Designing a Minibinder Against Acetobacter ScpB

How do you cover a greasy patch that has charges along its rim? That was the problem posed by ScpB, a subunit of the SMC-Scp complex from Acetobacter. The site offered phenylalanine and leucine side chains to bury, right beside arginines and a glutamate that would need water or polar partners.

The target sequence was: MADILLQTIRLAEALLFRGPGVVPATTLARALGPDVDISAVMQVVAERTSGLGFELVPVGDGWMFRTAADPGEALLTAT

The starting binder, 90 residues long, was: DDFDLKEIEFRYLKKDIPVETVLRFIDWLKDLFGAELVSVEDEGDYMVVTLEAKALNAIIVAEFLAGMVEKAGGSDDYTVKVPGGYTINS

A model of the two together, with the target as the first chain:
């Protein structure tokens, strides 16, 4: 946590948001550098992007931003 | 000039995204790209939000705003305009 630079977090956020879908862990590792704890970065990204109408989810060996699909919230907005 | 300020006009349906969510997203754009909120106008079924960003960031800010509508599950009834003829609509 203390070793994660804000610029690393911002780069991860931009890659995930601009990506056409799932961003593989290997793509993230390549962009963020070999010494970065990707799981720790993803936790920070999830916290920082909370409440933006989408959520960070793990998919296979990567991550993506997708529409927030909280079951309770989905039932409330389903009409 | 890359550092010239551009006004970005974002127009979207109120029912597609709560305004509070849009404002939080703009705070995120401020962190990422230095975009600043200029105004929020109520236009009936639509909200019209104006942002300001340096020209070098204006297109990516516009792309992120369009992406917000898509990722929030909104309709294709929105526009994002950047001076110089660049317009995003879905």
């Amino acid at each position: 946590m203390a070793d994660i630079l804000l610029q690393t977090i911002r780069l991860a956020e931009a890659l995930l948001f601009r990506g056409p879908g799932v961003v593989p862990a290997t793509t993230l590792a390549r962009a963020l550098g070999p010494d970065v704890d990707i799981s720790a970065v993803m936790q920070v990204v999830a916290e920082r992007t909370s409440g933006l109408g989408f959520e960070l989810v793990p998919v296979g060996d990567g991550w993506m931003f997708r529409t927030a699909a909280d079951p309770g919230e989905a039932l409330l907005t389903a009409t | 000039d890359d550092f010239d300020l551009k006004e970005i006009e974002f127009r979207y349906l109120k029912k597609d995204i709560p305004v509070e969510t849009v404002l939080r997203f703009i705070d995120w754009l401020k962190d990422l790209f230095g975009a600043e909120l200029v105004s929020v106008e109520d236009e009936g079924d639509y909200m019209v939000v104006t942002l300001e960003a340096k020209a070098l960031n204006a297109i990516i800010v516009a792309e992120f705003l369009a992406g917000m509508v898509e990722k929030a599950g909104g309709s294709d009834d929105y526009t994002v305009k950047v001076p110089g003829g660049y317009t995003i609509n879905s």

Nothing was tested at the bench: every structure and every effect on binding came from computation.

The binder approached with two helices. The first carried T21, F25, W28, D31 and L32, and the second carried E63, F64 and K71. Between them they covered the target's F17, L52 and F54 and reached its R10, E13, R18 and R48. A script chose the mutations, and each candidate was compared with the parent, the best design up to that point.

1. Binding-wise, the candidate with F64→E and K71→P was predicted to be severely impaired. The binder's F64 had rested on the target's A14, F17 and R18, while K71 had lain along F17, F54 and F65 and made a backbone hydrogen bond with T67. No reliable pose remained. A charge on a greasy surface and a proline in a helix were both plausible causes.

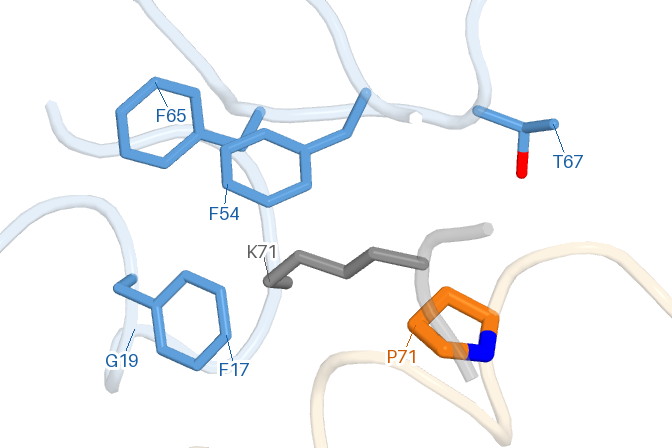
K71→P laid onto the earlier pose near target F17, F54, F65 and T67, with the old side chain gray, the new one orange and target residues blue. Each close-up shows one of several predicted models, with close polar atoms joined by dashes; a bond that most other predictions lack is treated as absent in the text.

2. It seemed that D31→Y with G67→W left predicted affinity far lower. The binder's D31 had formed salt bridges with the target's R10 and R48, which tyrosine could not replace. G67 had only grazed target F17, perhaps leaving too little room for tryptophan. The complex could not be placed with confidence.

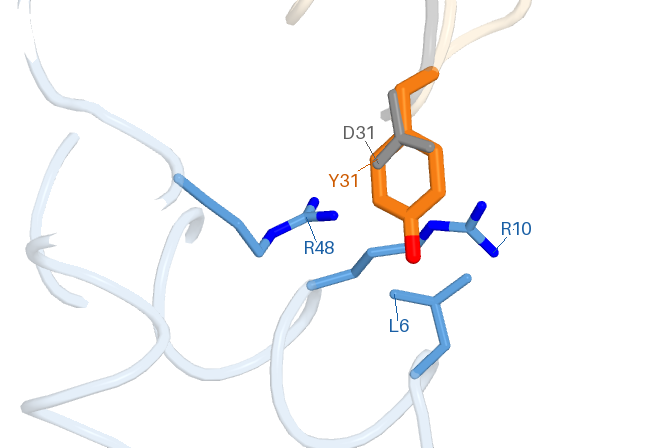
D31→Y laid onto the earlier pose, beside target R10 and R48.

3. L32→N with K71→V was flagged as probably much looser than the parent in the model, and its pose was uncertain. The binder's L32 had leaned on the target's R10. Asparagine offered less nonpolar surface, and valine probably lacked lysine's reach across the target's aromatic rings.

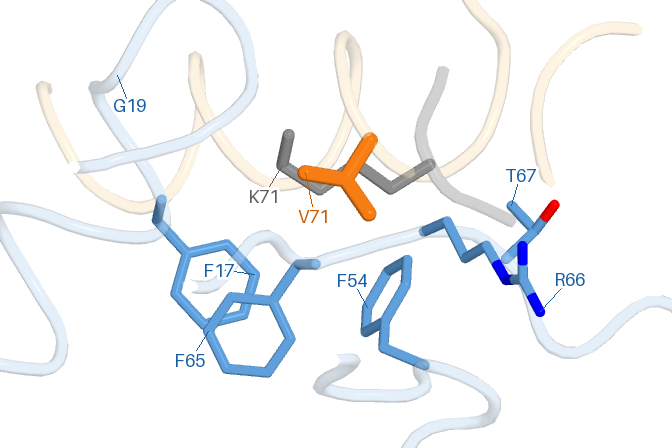
K71→V near target F17, F54, F65 and T67.

4. Predicted binding was impaired by D31→S with G67→N. Serine removed the charge facing the target's R10 and R48, and asparagine brought a polar group close to its F17. Without a dependable pose, either remained a suspect.

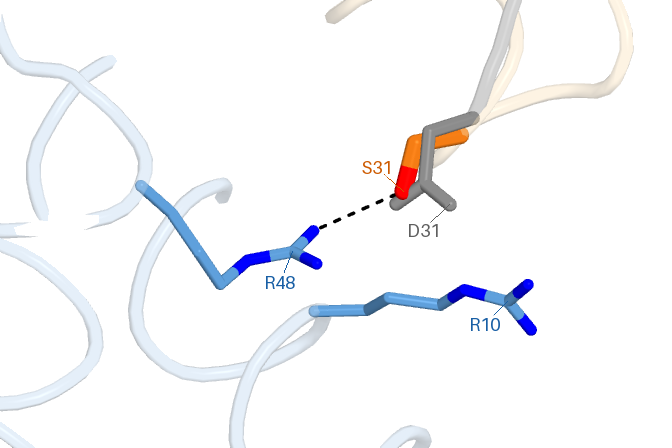
D31→S beside target R10 and R48.

5. L51→V, M68→F and E70→K together appeared to leave computed affinity higher, and this candidate became the parent. Binder position 51, in a strand, stayed clear of the target, and position 70 still just brushed target T67. M68 had grazed the target's F17, whereas the new phenylalanine also lightly touched L52 and F54. It may have filled out the nonpolar interface, though its contribution was never isolated.

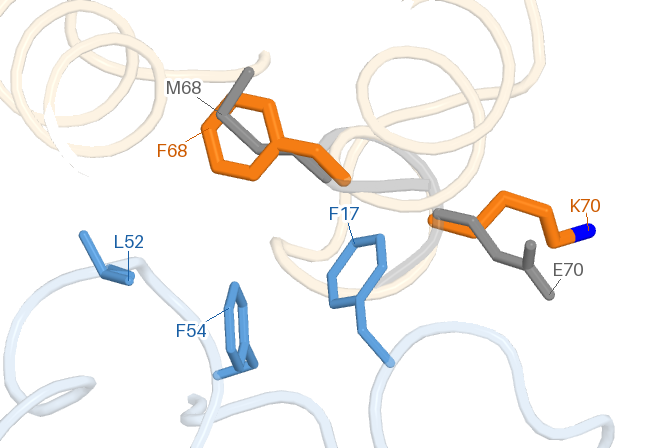
M68→F and E70→K, with target F17, L52 and F54.

6. V22→T with R24→K was flagged as probably tighter in the model, and both were carried forward. In the binder's first helix, position 22 had no lasting target contact before or after, and position 24 kept its glancing touch on the target's G51 and L52. The contacts did not explain the gain.

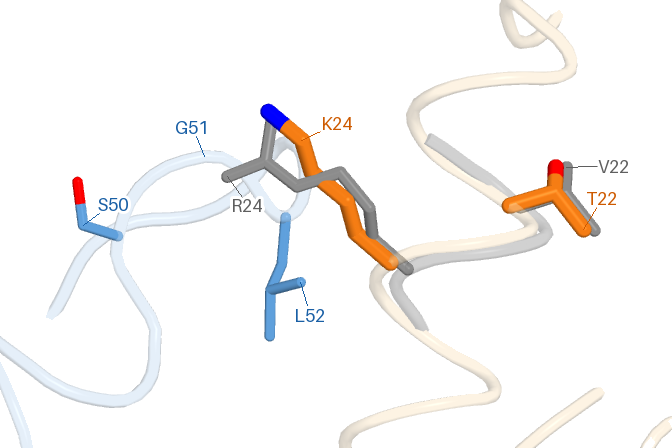
R24→K and V22→T, with target S50, G51 and L52.

7. Binding-wise, the F25→L and F64→L candidate was predicted to be badly impaired. The binder's F25 had sat against the target's F17, L52 and F54, and F64 had also met F17 from the other helix. Leucine kept both positions greasy, yet no convincing pose emerged, suggesting that ring size or shape mattered at one or both.

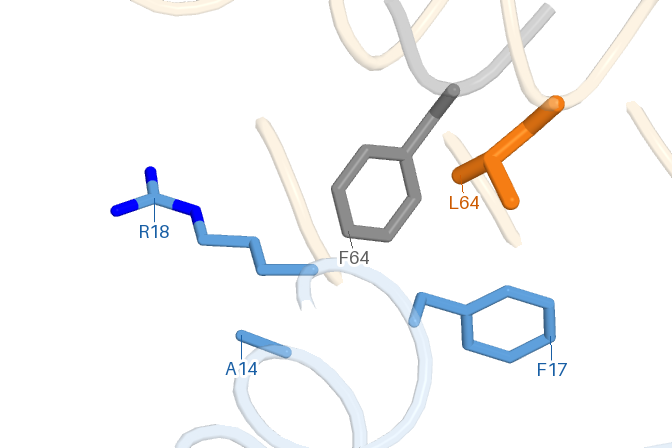
F64→L near target A14, F17 and R18.

8. It seemed that K24→S, D31→E and G67→W left modelled affinity much lower, with no trustworthy pose. The binder's K24 had contributed little contact, and glutamate preserved the charge facing the target's R10 and R48, albeit on a longer arm. That made tryptophan crowding target F17 a natural, though unproven, explanation.

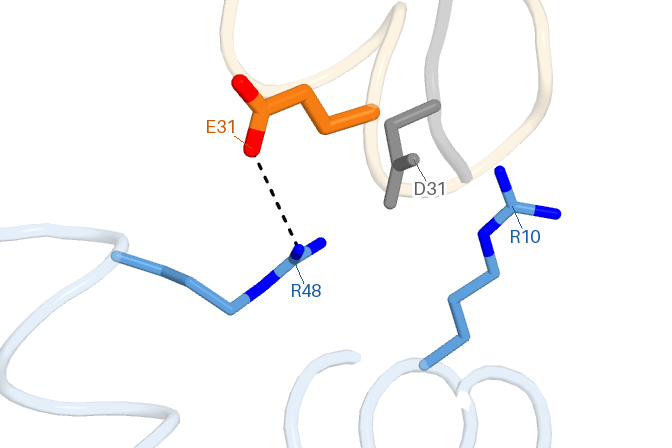
D31→E beside target R10 and R48.

9. K24→I with F25→M was flagged as probably far looser in the prediction. Binder position 24 had only skimmed the target, but methionine replaced the rigid ring on its F17, L52 and F54 with a flexible chain. That may be why the pose became unreliable.

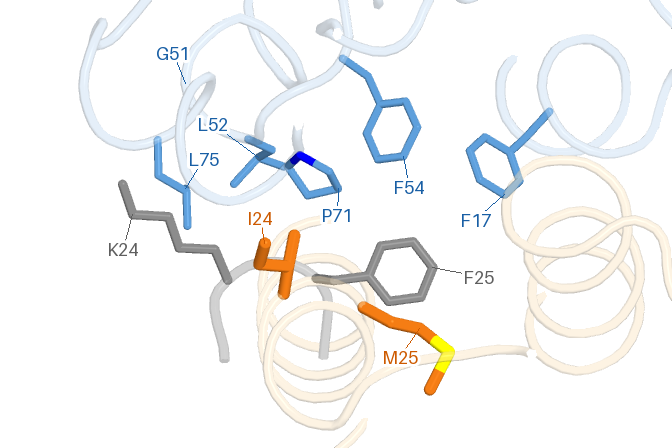
F25→M and K24→I near target F17, G51, L52 and F54.

10. Computed binding was heavily impaired by T21→V, G67→W and A72→T. The binder's T21 had rested on target L52, and A72 on target G53. Added bulk at 67 or 72 could have held the second helix away, but no firm pose was available to show it.

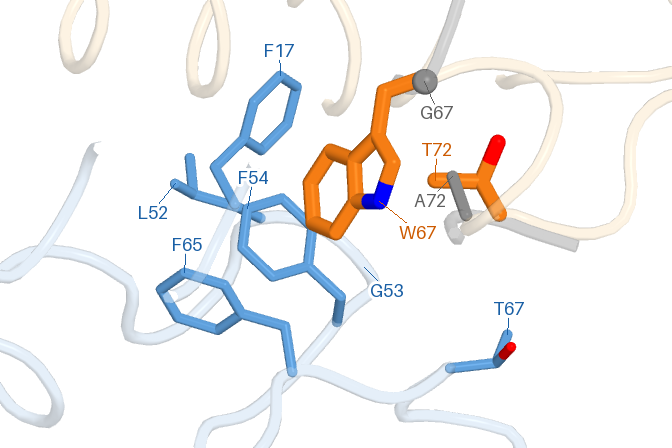
G67→W and A72→T near target F17, G53 and F54.

11. T21→I, G67→L and K71→R appeared to leave predicted affinity lower. Isoleucine still met the target's L52, and leucine now pressed on its F17. Arginine kept contact with target F17, F54 and T67 and added hydrogen bonds to the backbone of F17 and G19, but lost F65. Extra contacts, then, did not guarantee a better design.

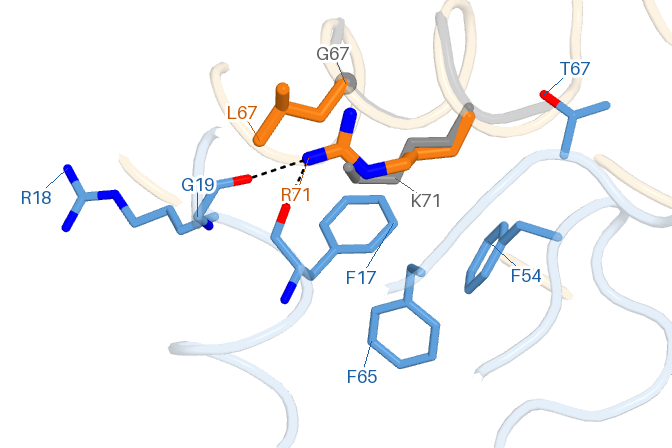
K71→R and G67→L near target F17, G19, F54, F65 and T67.

12. W28→H with G73→P was flagged as probably much looser in the model, and the pose was no longer credible. The binder's W28 had served both halves of the site, hydrogen bonding to the target's E13 while covering F17, T49, L52 and F54. Histidine was probably too small to do both. Proline may also have strained the binder's loop near target T67.

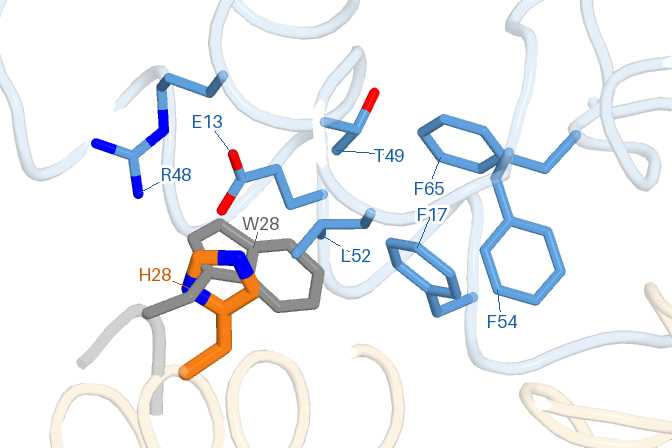
W28→H near target E13, F17, T49, L52 and F54.

13. Binding-wise, the E63→F and K71→H candidate was predicted to be greatly impaired. Histidine retained lysine's contacts. Phenylalanine, however, gave up the salt bridge to the target's R18 and found no stable partner, and the binder's I60 lost its contact with R18 too. This pointed toward the loss of grip on that arginine, without clearing histidine.

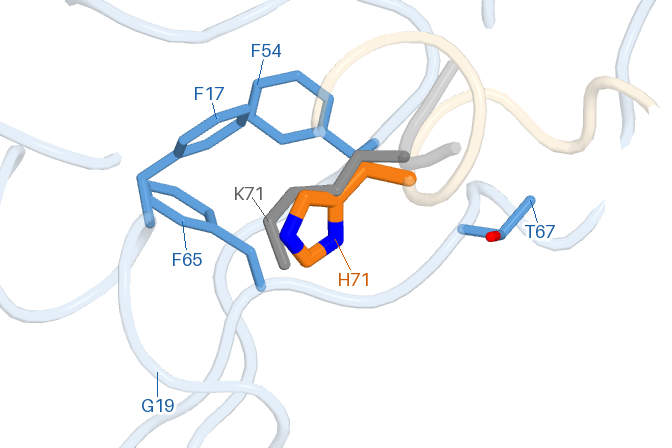
K71→H near target F17, F54, F65 and T67.

14. It seemed that D1→S with D27→E left computed affinity higher, and this became the new parent. Neither the binder's N-terminus nor position 27 in its first helix held a target contact, before or after. Glutamate generally suits a helix better than aspartate, but the interface itself offered no explanation.

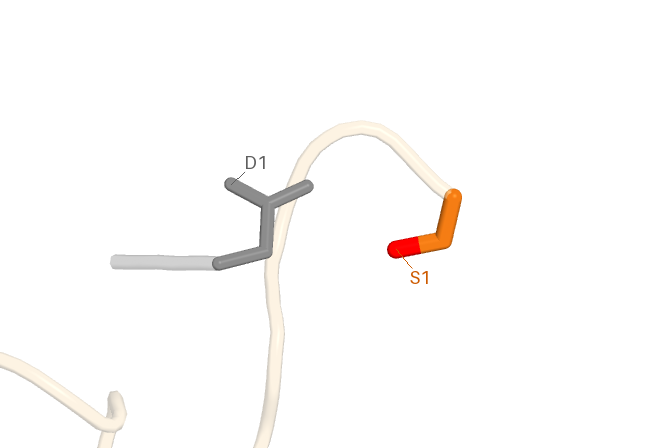
D1→S, with the old binder laid onto the new pose and no target residue close enough to draw.

15. E9→K with P83→D was flagged as probably indistinguishable from the parent in the model, so the parent stayed. These binder positions, in a strand and a loop, remained off the interface, which may be why changing their charges mattered little.

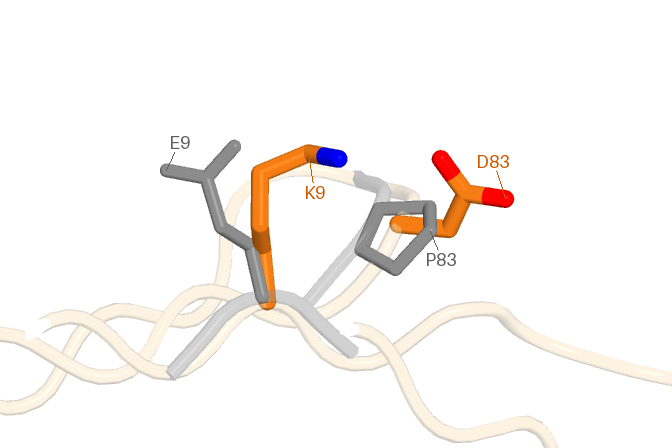
E9→K and P83→D, with no target residue near enough to show.

16. Predicted binding was sharply impaired by F25→L with A72→E. The binder again lost its ring against the target's F17, L52 and F54, while a larger, charged residue replaced the alanine on target G53. Either could have accounted for the lack of a settled pose.

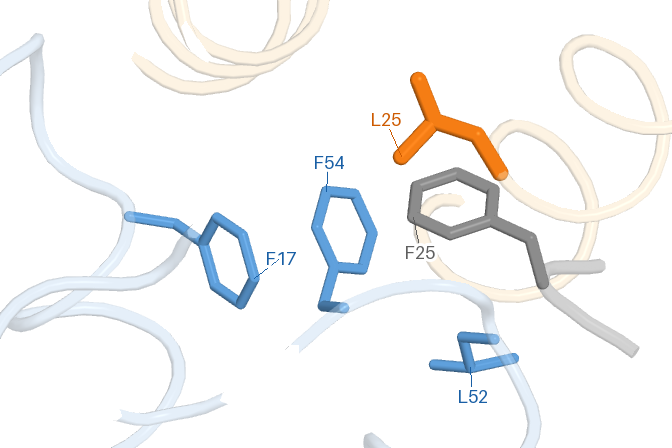
F25→L near target F17, L52 and F54.

17. F3→N, K6→V and E9→K appeared to leave modelled affinity about where it was, and they were not kept. All lay in the binder's opening loop and strand, with no persistent target contact in either form.

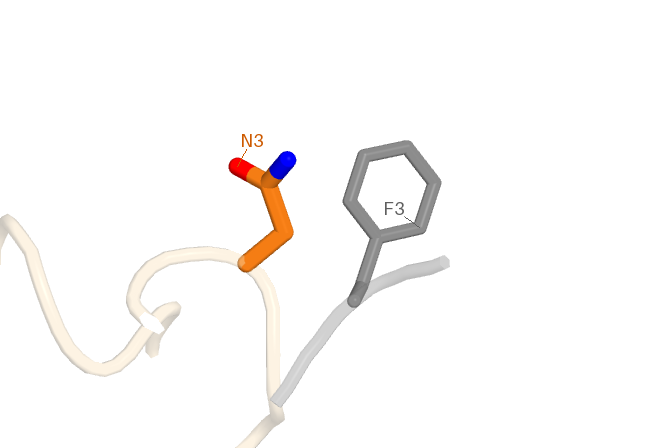
F3→N, with no target residue in drawing range.

18. D31→S with F64→I was flagged as probably far looser in the prediction. Serine kept the backbone hydrogen bond to the target's R10 and hydrogen bonded to R48, but both salt bridges went. Isoleucine still met target F17 but lost A14 and R18. Escaping the like charge of target E13 apparently did not make up for these losses.

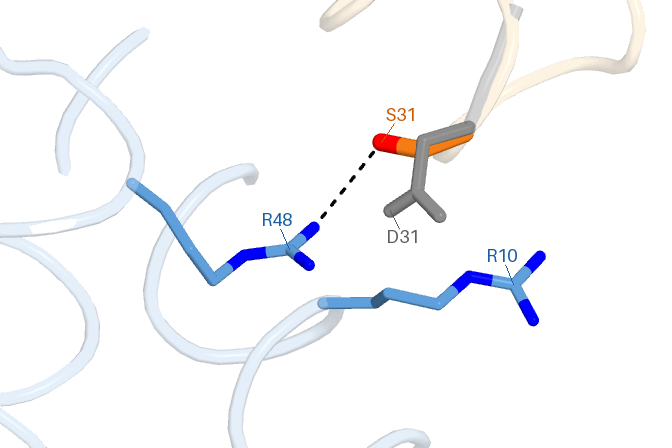
D31→S beside target R10 and R48.

The best design overall was candidate 14, predicted to bind far better than the start, with a confidently modelled interface. It carried D1→S, V22→T, R24→K, D27→E, L51→V, M68→F and E70→K.

Its sequence was: SDFDLKEIEFRYLKKDIPVETTLKFIEWLKDLFGAELVSVEDEGDYMVVTVEAKALNAIIVAEFLAGFVKKAGGSDDYTVKVPGGYTINS

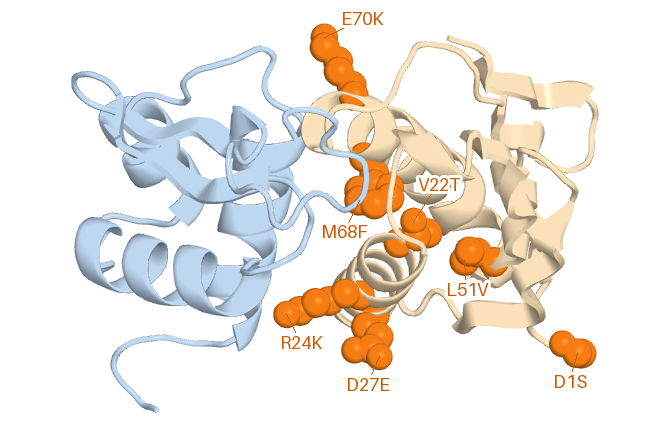
The final complex, with the target pale blue, the binder pale orange and side chains that differ from the start as orange spheres.

So what did this target want? Mutations always came in groups, so the lessons for single positions were inferences. The predictions favored large aromatics at binder positions 25, 28 and 64, surrounding the target's F17, with W28 also hydrogen bonding to E13. At the rim they favored acids, D31 for the target's R10 and R48 and E63 for its R18, with nonpolar support from L32 and I60. They also favored T21 against target L52, lysine's long chain at 71 across the target's aromatic rings, and small residues at 67 and 72.

The changes to avoid were shrinking the aromatics, neutralizing those acids, and adding bulk or proline where the second helix and its following loop approached the target. The predicted gains all came from leaving the main contacts intact and adjusting residues that touched the target lightly or not at all.